# Reshaping a minibinder's interface with an Hpt domain

An arginine stands out on a helical face of the Hpt domain-containing protein from *Pararhodobacter zhoushanensis*. In the starting design, a 92-residue minibinder surrounded it with glutamates and aromatic rings while laying two helices across the neighboring surface.

Target sequence: MHNSNSTQTTWESPRDIPLVSPQDAVEAAIEELRPRYQIALGEYHKRLEGAFYALLRGAGSAEDLRDVVYIAHRIAGTAGNFGLDDLGQRAREVDEALGPIADAPKQALRHLGLVARLIAALSSTVNKKAS

Starting binder: MSAEEEAREYALQILYILELLEQKSEEVSEENAREIYKQIIQVLDEFIDEASDDESLVKILEKVKEIMEKLKEGKINKKEAKEQIKKVLKEI

Predicted complex (target, then binder):
Amino acid sequence: MHNSNSTQTTWESPRDIPLVSPQDAVEAAIEELRPRYQIALGEYHKRLEGAFYALLRGAGSAEDLRDVVYIAHRIAGTAGNFGLDDLGQRAREVDEALGPIADAPKQALRHLGLVARLIAALSSTVNKKAS
Amino acid sequence: MSAEEEAREYALQILYILELLEQKSEEVSEENAREIYKQIIQVLDEFIDEASDDESLVKILEKVKEIMEKLKEGKINKKEAKEQIKKVLKEI
Repeated sequence: MHNSNSTQTTWESPRDIPLVSPQDAVEAAIEELRPRYQIALGEYHKRLEGAFYALLRGAGSAEDLRDVVYIAHRIAGTAGNFGLDDLGQRAREVDEALGPIADAPKQALRHLGLVARLIAALSSTVNKKAS
Repeated sequence: MSAEEEAREYALQILYILELLEQKSEEVSEENAREIYKQIIQVLDEFIDEASDDESLVKILEKVKEIMEKLKEGKINKKEAKEQIKKVLKEI
């Protein structure tokens, strides 16, 4: 729908300059950025897995946990723009549970299942053929 | 969130962890998997200590812990552990 004033039914105004609605312009920008976003998600997936397994084994640092929170925060804030609502939801759950305790990896152990869900959603998004 | 709700949430989180480990079985060594199970058991012990005055919750957590011990020892696999944990949670 690139002409939102479709209620103009009696005659077709001259369309010397096609107008793109603000929503259409946003959607076009999103489609242009989508391939680069998929690459970024792949990088987040690798980083997140590394930090996650270290934390889960009891070998993780506060830096590992901060990286988990950072990645979750970034995905939570961006995924919805690309229609990845489930991914964004999983990321928001991680961000909300772990953000307040980002310097406390022992306290984070109780919430690492949320990170597992985020990783699964990322894996599904990044490796569609493999899943 | 009540102590019971936290413990139930953690048991659900164990299922998510096991599901991921099953999907990534070629990327996670058996040694690393055993360390993960050890950490999960330690968190369950913390919940059991916290719930000590709630006898029915302690029994549930001890059943989940026993399942994780069998998994760590190689007596059952991840799929069997998931099914057994689901049964424990449903019988509540």

All structures and binding effects described here were predicted by computation, and none was measured. Each mutant was built on, and compared with, the current lead, meaning the best design up to that point. Every change was made in the binder.

## 1. I17→L and E50→S

I17, on the first helix, rested against target L56 and G113, while E50, on the second, formed a salt bridge with that arginine, target R110. For this mutant, predicted binding was far weaker than the starting design's.

L17 met target F52 and L112 instead, S50 had no lasting contact, and the binder shifted. Leucine branches farther from the backbone than isoleucine and may have fitted poorly, though the lost salt bridge could also have mattered.

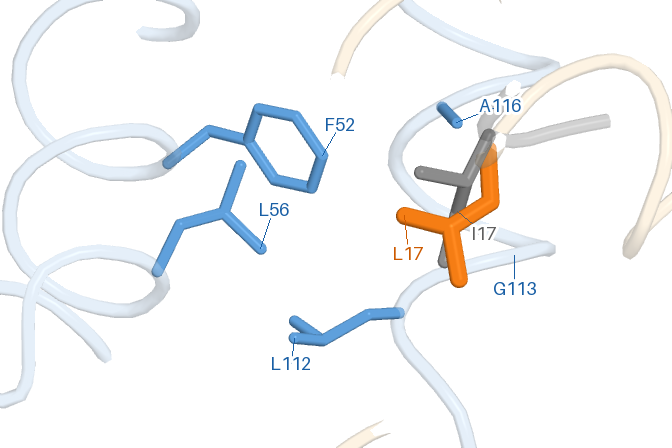
I17→L near target F52, L56, L112 and G113, with the old side chain gray, the new one orange and target residues blue. These views use one predicted model apiece and draw its polar contacts as dashes; the text counts only contacts that most of the models share.

## 2. I17→V, E46→Q and F47→W

I17 lay on target L56 and G113; E46 paired with target R110, and F47 leaned on it. This mutant was expected to bind much less tightly than the current lead.

W47 still reached the arginine, but Q46 let go and V17 only grazed its surroundings. An underfilled space at position 17 was a plausible cause.

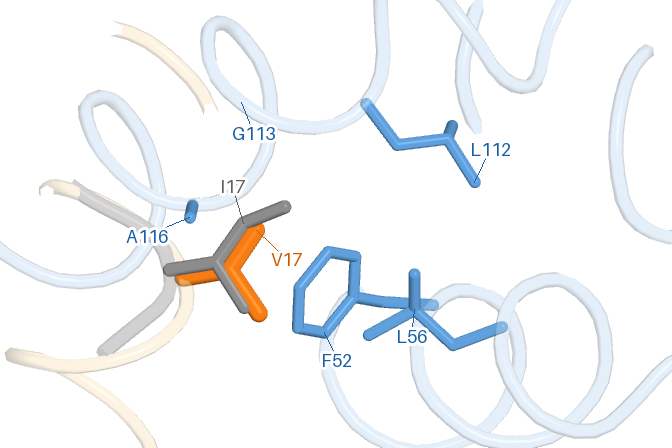
I17→V among target F52, L56, G113 and A116.

## 3. Q13→T and N32→Q

Q13, on the first helix, hydrogen-bonded to the target backbone at R110, L112 and G113. N32, on the second, touched target R57. In the model, these changes seemed highly unfavorable to binding.

The mutant could not be placed reliably, leaving no contacts to interpret. Threonine, short and branched near the backbone, perhaps could not replace the glutamine amide.

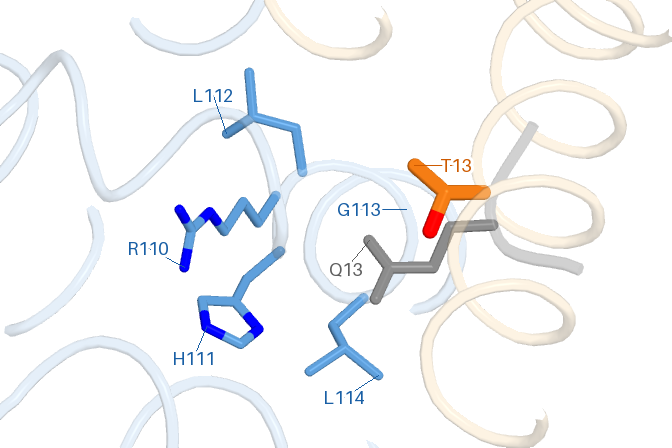
Q13→T beside target residues R110 to L114.

## 4. Y16→W and Q39→V

Y16 lay against target R117, and Q39 against target L56, R57 and G58. Together, the changes were expected to strengthen the complex, and both were carried forward.

W16 covered target G113 as well as R117, while V39 touched target R57 and L109. Glycine leaves room on a helix for a broad ring, and valine suits a leucine neighbor, so either change could have helped.

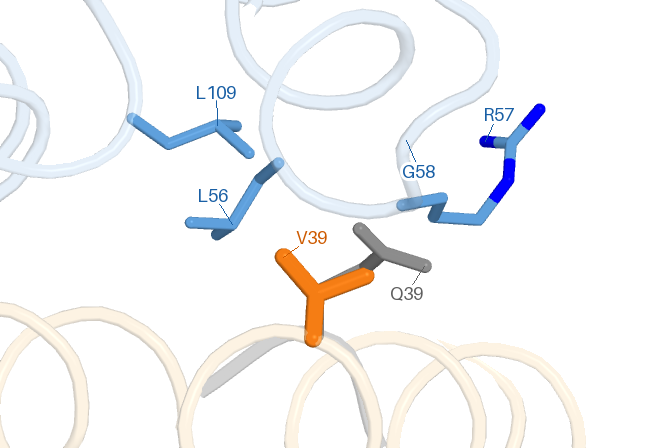
Q39→V near target L56, R57, G58 and L109.

## 5. L20→F and F47→I

L20 sat among target F52, A116, I119 and A120, and F47 flanked target R110. The prediction: essentially no change in binding, so the current lead stayed.

F20 contacted target E49, F52 and I119, and I47 still touched the arginine. Binder K24 lost its hydrogen bond to target S123, while binder N32 and I36 picked up target Y53. Gains and losses may have cancelled.

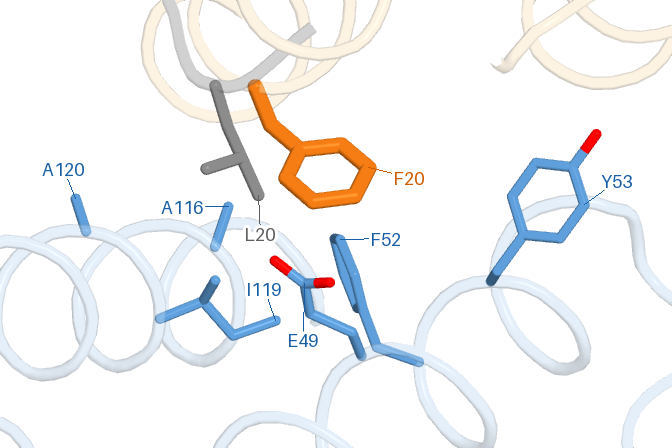
L20→F amid target E49, F52, A116, I119 and A120.

## 6. E27→K and I36→L

E27 sat near the similarly charged target E49, and I36 lay across target L56 and R57. For this mutant, expected binding fell far below the current lead's.

K27 gained a salt bridge to target E49, but binder L36 and N32 both lost touch with target R57. Poorer packing along the second helix may have outweighed the charge pair, which often contributes little when exposed to water.

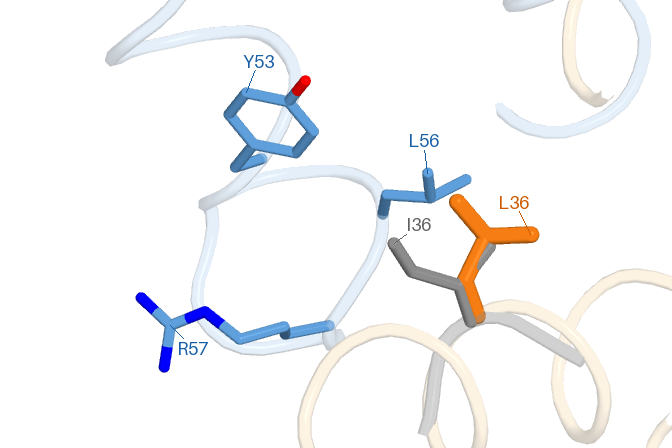
I36→L beside target Y53, L56 and R57.

## 7. L20→F, K24→N and F47→Y

L20 occupied the patch around target F52, and F47 touched target R110. K24 formed a salt bridge with target E49 and a hydrogen bond with target S123. The mutant was predicted to bind less tightly than the current lead.

F20 met target F52, Y53 and I119, and Y47 kept its partner, but N24 only brushed target E49 and Y53. Since mutant 5 had tolerated F20, the loss of lysine's reach and charge was a likelier cause.

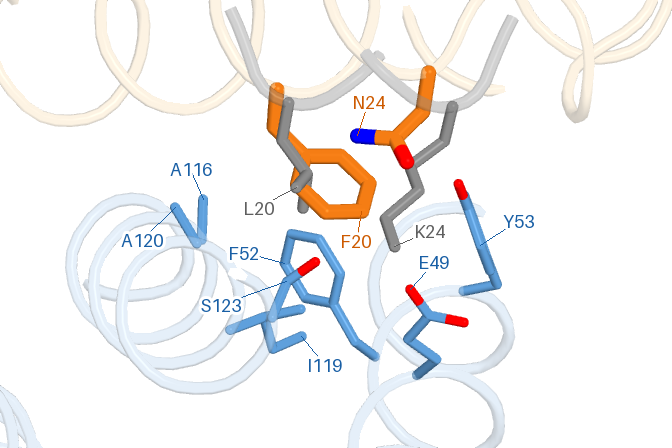
L20→F and K24→N near target E49, F52, Y53 and S123.

## 8. E46→A and F47→D

Both old residues engaged target R110, E46 through charge and F47 through packing. Placed in the current lead, the changes appeared very unfavorable to computed binding.

D47 took over the salt bridge as A46 disengaged, and binder Q13 traded backbone bonds at target R110 and L112 for target L114. Charge apparently could not replace nonpolar cover for the arginine, although the rearranged hydrogen bonds may have contributed.

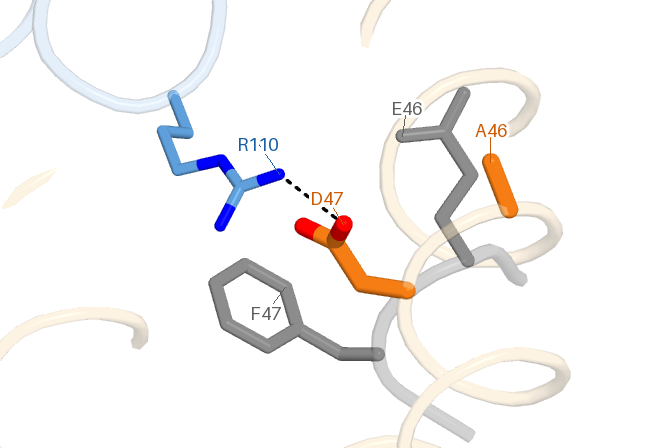
E46→A and F47→D beside target R110.

## 9. E9→N, N32→L and L44→I

N32 touched target R57, whereas E9 and L44 had no persistent target partners. These changes were expected to strengthen the complex, and all three entered the current lead.

L32 spanned target Y53 and R57, while N9 and I44 stayed out of steady contact. Leucine suits a tyrosine ring and an arginine's aliphatic stem, making it the likeliest contributor, though indirect effects of the other changes remained possible.

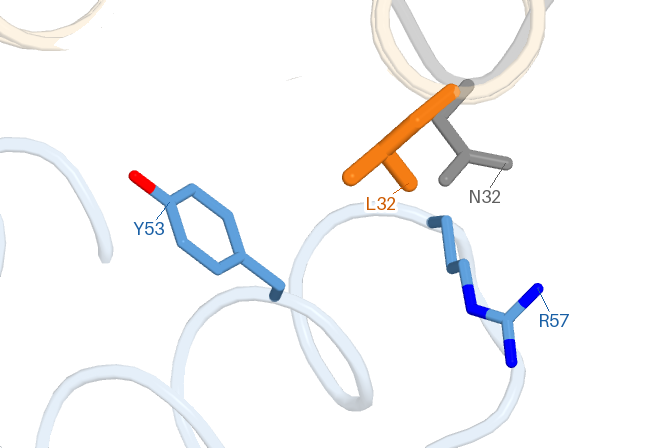
N32→L against target Y53 and R57.

## 10. E6→Q, Q13→E and W16→Q

In the new lead, E6 paired with target R110, Q13 bonded to the target backbone at G113 and L114, and W16 covered target G113, L114 and R117. The computed verdict: a much worse binder.

E13 kept the same contacts, but Q6 scarcely reached target R110, Q16 lost target L114, and binder I36 left target R57. Losing the large ring and putting a negative charge near backbone carbonyls could both have been costly.

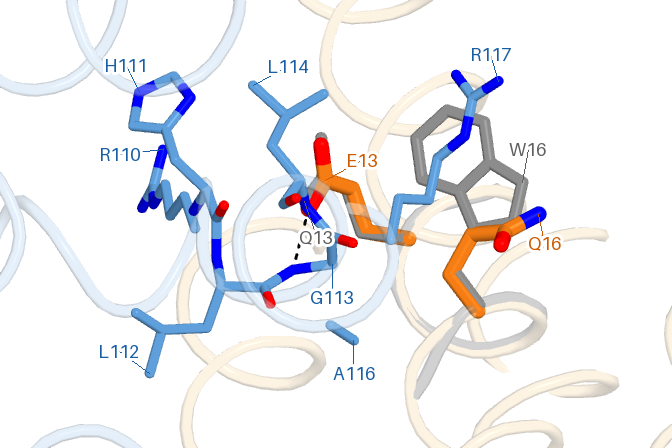
Q13→E and W16→Q near target H111, G113, L114 and R117.

## 11. E6→D, Q13→N and E46→P

E6 and E46 formed salt bridges with target R110, and Q13 held the target backbone at G113 and L114. For this mutant, predicted binding was on par with the current lead's, and the changes were not kept.

N13 preserved the backbone bonds, suggesting that a shorter amide could serve. Both salt bridges vanished, so neither seemed essential, though binder V39 and V43 may have compensated by reaching target L56 and R110, respectively.

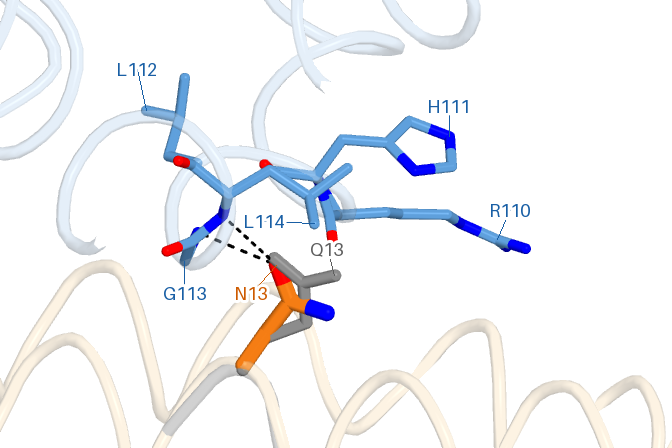
Q13→N alongside target H111, G113 and L114.

## 12. Q13→V and I17→M

Q13 bonded to the target backbone, and I17, a helical turn away, touched target L56, L112 and G113. This mutant was predicted to bind far less tightly than the current lead.

As with threonine at position 13, no dependable binding arrangement emerged. Valine's side chain cannot hydrogen-bond, which offered one explanation, but methionine's part could not be separated.

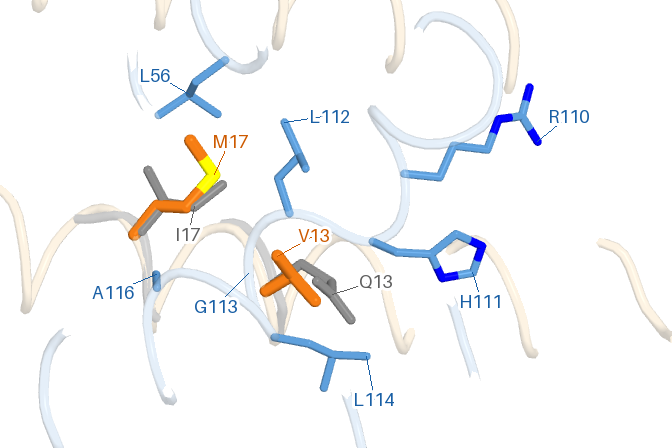
Q13→V and I17→M, overlaid on the earlier design's pose, near target L56, L112 and G113.

## 13. K24→R, E27→L and V28→A

K24 linked target H45, E49 and S123, with E27 near that same glutamate. V28, in the binder's loop, touched target Y53. The combination seemed unfavorable to modelled binding.

R24 retained the salt bridge without the hydrogen bonds, and neither L27 nor A28 held a contact. Positive charge alone may have been insufficient at position 24, or the lost loop packing may have mattered.

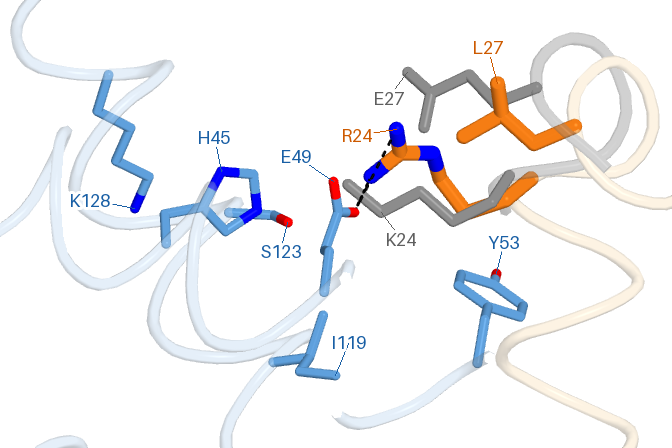
K24→R and E27→L near target H45, E49, Y53 and S123.

## 14. I17→W, L20→F and E35→L

I17 and L20 filled the nonpolar stretch around target F52, L56 and A116, while E35 paired with target R57. The changes were expected to weaken the complex greatly.

W17 spread onto target F52 and A116, leaving F20 with only target A120. L35 made glancing contact, and binder K24 lost target E49 and S123. Two bulky rings a turn apart probably crowded the center of the interface.

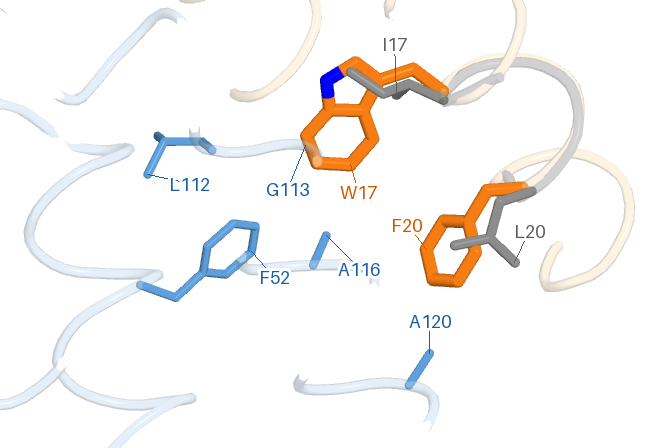
I17→W and L20→F near target F52, A116 and A120, with the old binder overlaid on the new pose.

## 15. L32→R, E35→R and E46→Q

L32 rested on target Y53 and R57; E35 and E46 formed salt bridges with target R57 and R110, respectively. The prediction: a far worse binder.

The binder adopted a different pose, with R32 at target D24 and V26, R35 grazing target N81, and Q46 on target A40 and Y44. Arginines facing target R57 probably repelled it, disfavoring the original arrangement.

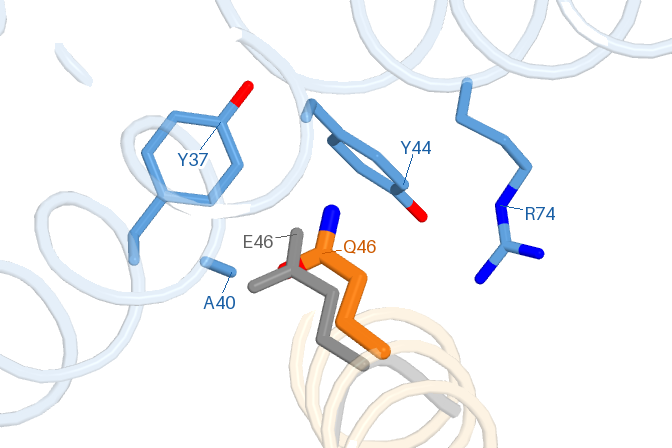
E46→Q near target Y37, A40, Y44 and R74, with the old binder overlaid on the new pose.

## 16. V28→I and E35→A

V28 touched target Y53, and E35 lay against target R57 in a salt bridge. For this mutant, expected binding roughly matched that of the current lead, which was retained.

I28 kept the tyrosine contact, while A35 hardly reached the arginine. That salt bridge therefore seemed to add little, unless the larger isoleucine offset its loss.

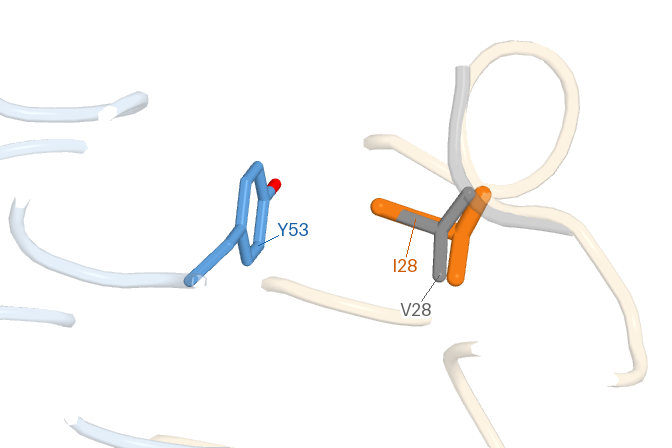
V28→I next to target Y53.

## 17. K24→S and I36→W

K24 engaged target H45, E49 and S123, and I36 sat on target L56 and R57. The mutant was predicted to bind less tightly than the current lead.

W36 added target Y53, and binder I17 and L21 gained nonpolar contacts. However, S24 lost lysine's polar interactions, binder V28 left target Y53, and binder L20 left target A120. The extra packing apparently failed to repay those losses.

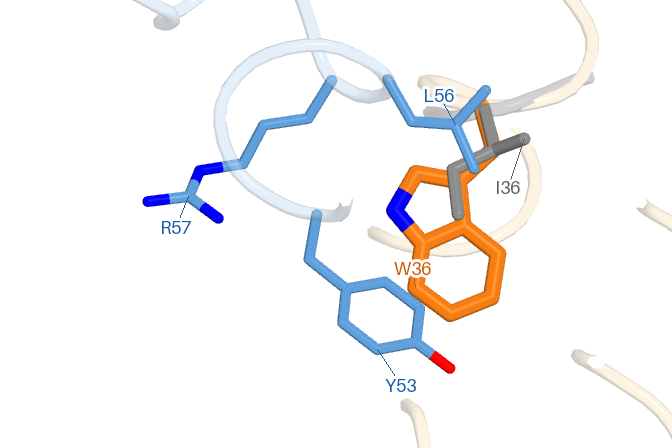
I36→W against target Y53, L56 and R57.

## The final design

Mutant 9 was the best design overall, carrying E9→N, Y16→W, N32→L, Q39→V and L44→I. Its predicted binding was far better than the starting design's, and its interface was modelled with confidence.

Final binder: MSAEEEARNYALQILWILELLEQKSEEVSEELAREIYKVIIQVIDEFIDEASDDESLVKILEKVKEIMEKLKEGKINKKEAKEQIKKVLKEI

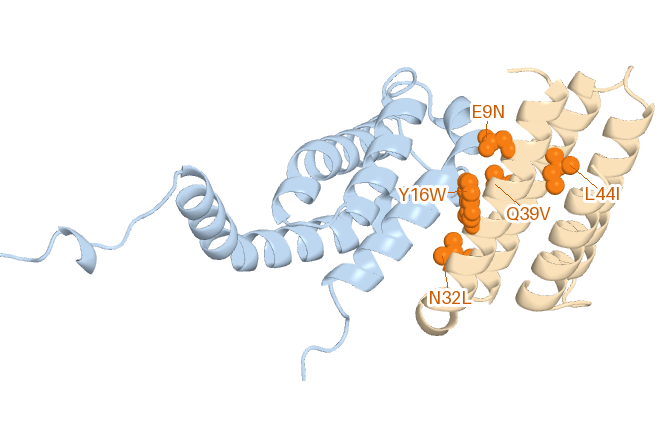
The final complex, with the target pale blue, the binder pale orange and side chains that differ from the start as orange spheres.

## What this target wants from a binder

Every mutant combined changes, so preferences at single positions remained inferences. On the binder's first helix, the predictions favored a neutral amide at 13 to bond with the target backbone, tryptophan at 16 over target G113 and R117, and isoleucine at 17. They also favored leucine at 20 against target F52, with phenylalanine tolerated in one setting, and lysine at 24 reaching target H45, E49 and S123.

In the binder's loop and second helix, they favored medium-sized nonpolar side chains against target Y53, L56, R57 and L109: valine or isoleucine at 28, leucine at 32, isoleucine at 36 and valine at 39. Target R110 was best served by phenylalanine or isoleucine at binder position 47, with binder E50 retained. Salt bridges from binder positions 6, 35 and 46 looked dispensable.

The predictions argued against threonine, valine or glutamate at binder position 13, reshaping 17 or 36, shortening 24, placing aspartate at 47, and facing target R57 with positive charges. Overall, they favored close nonpolar packing and intact hydrogen bonds to the target backbone over new salt bridges.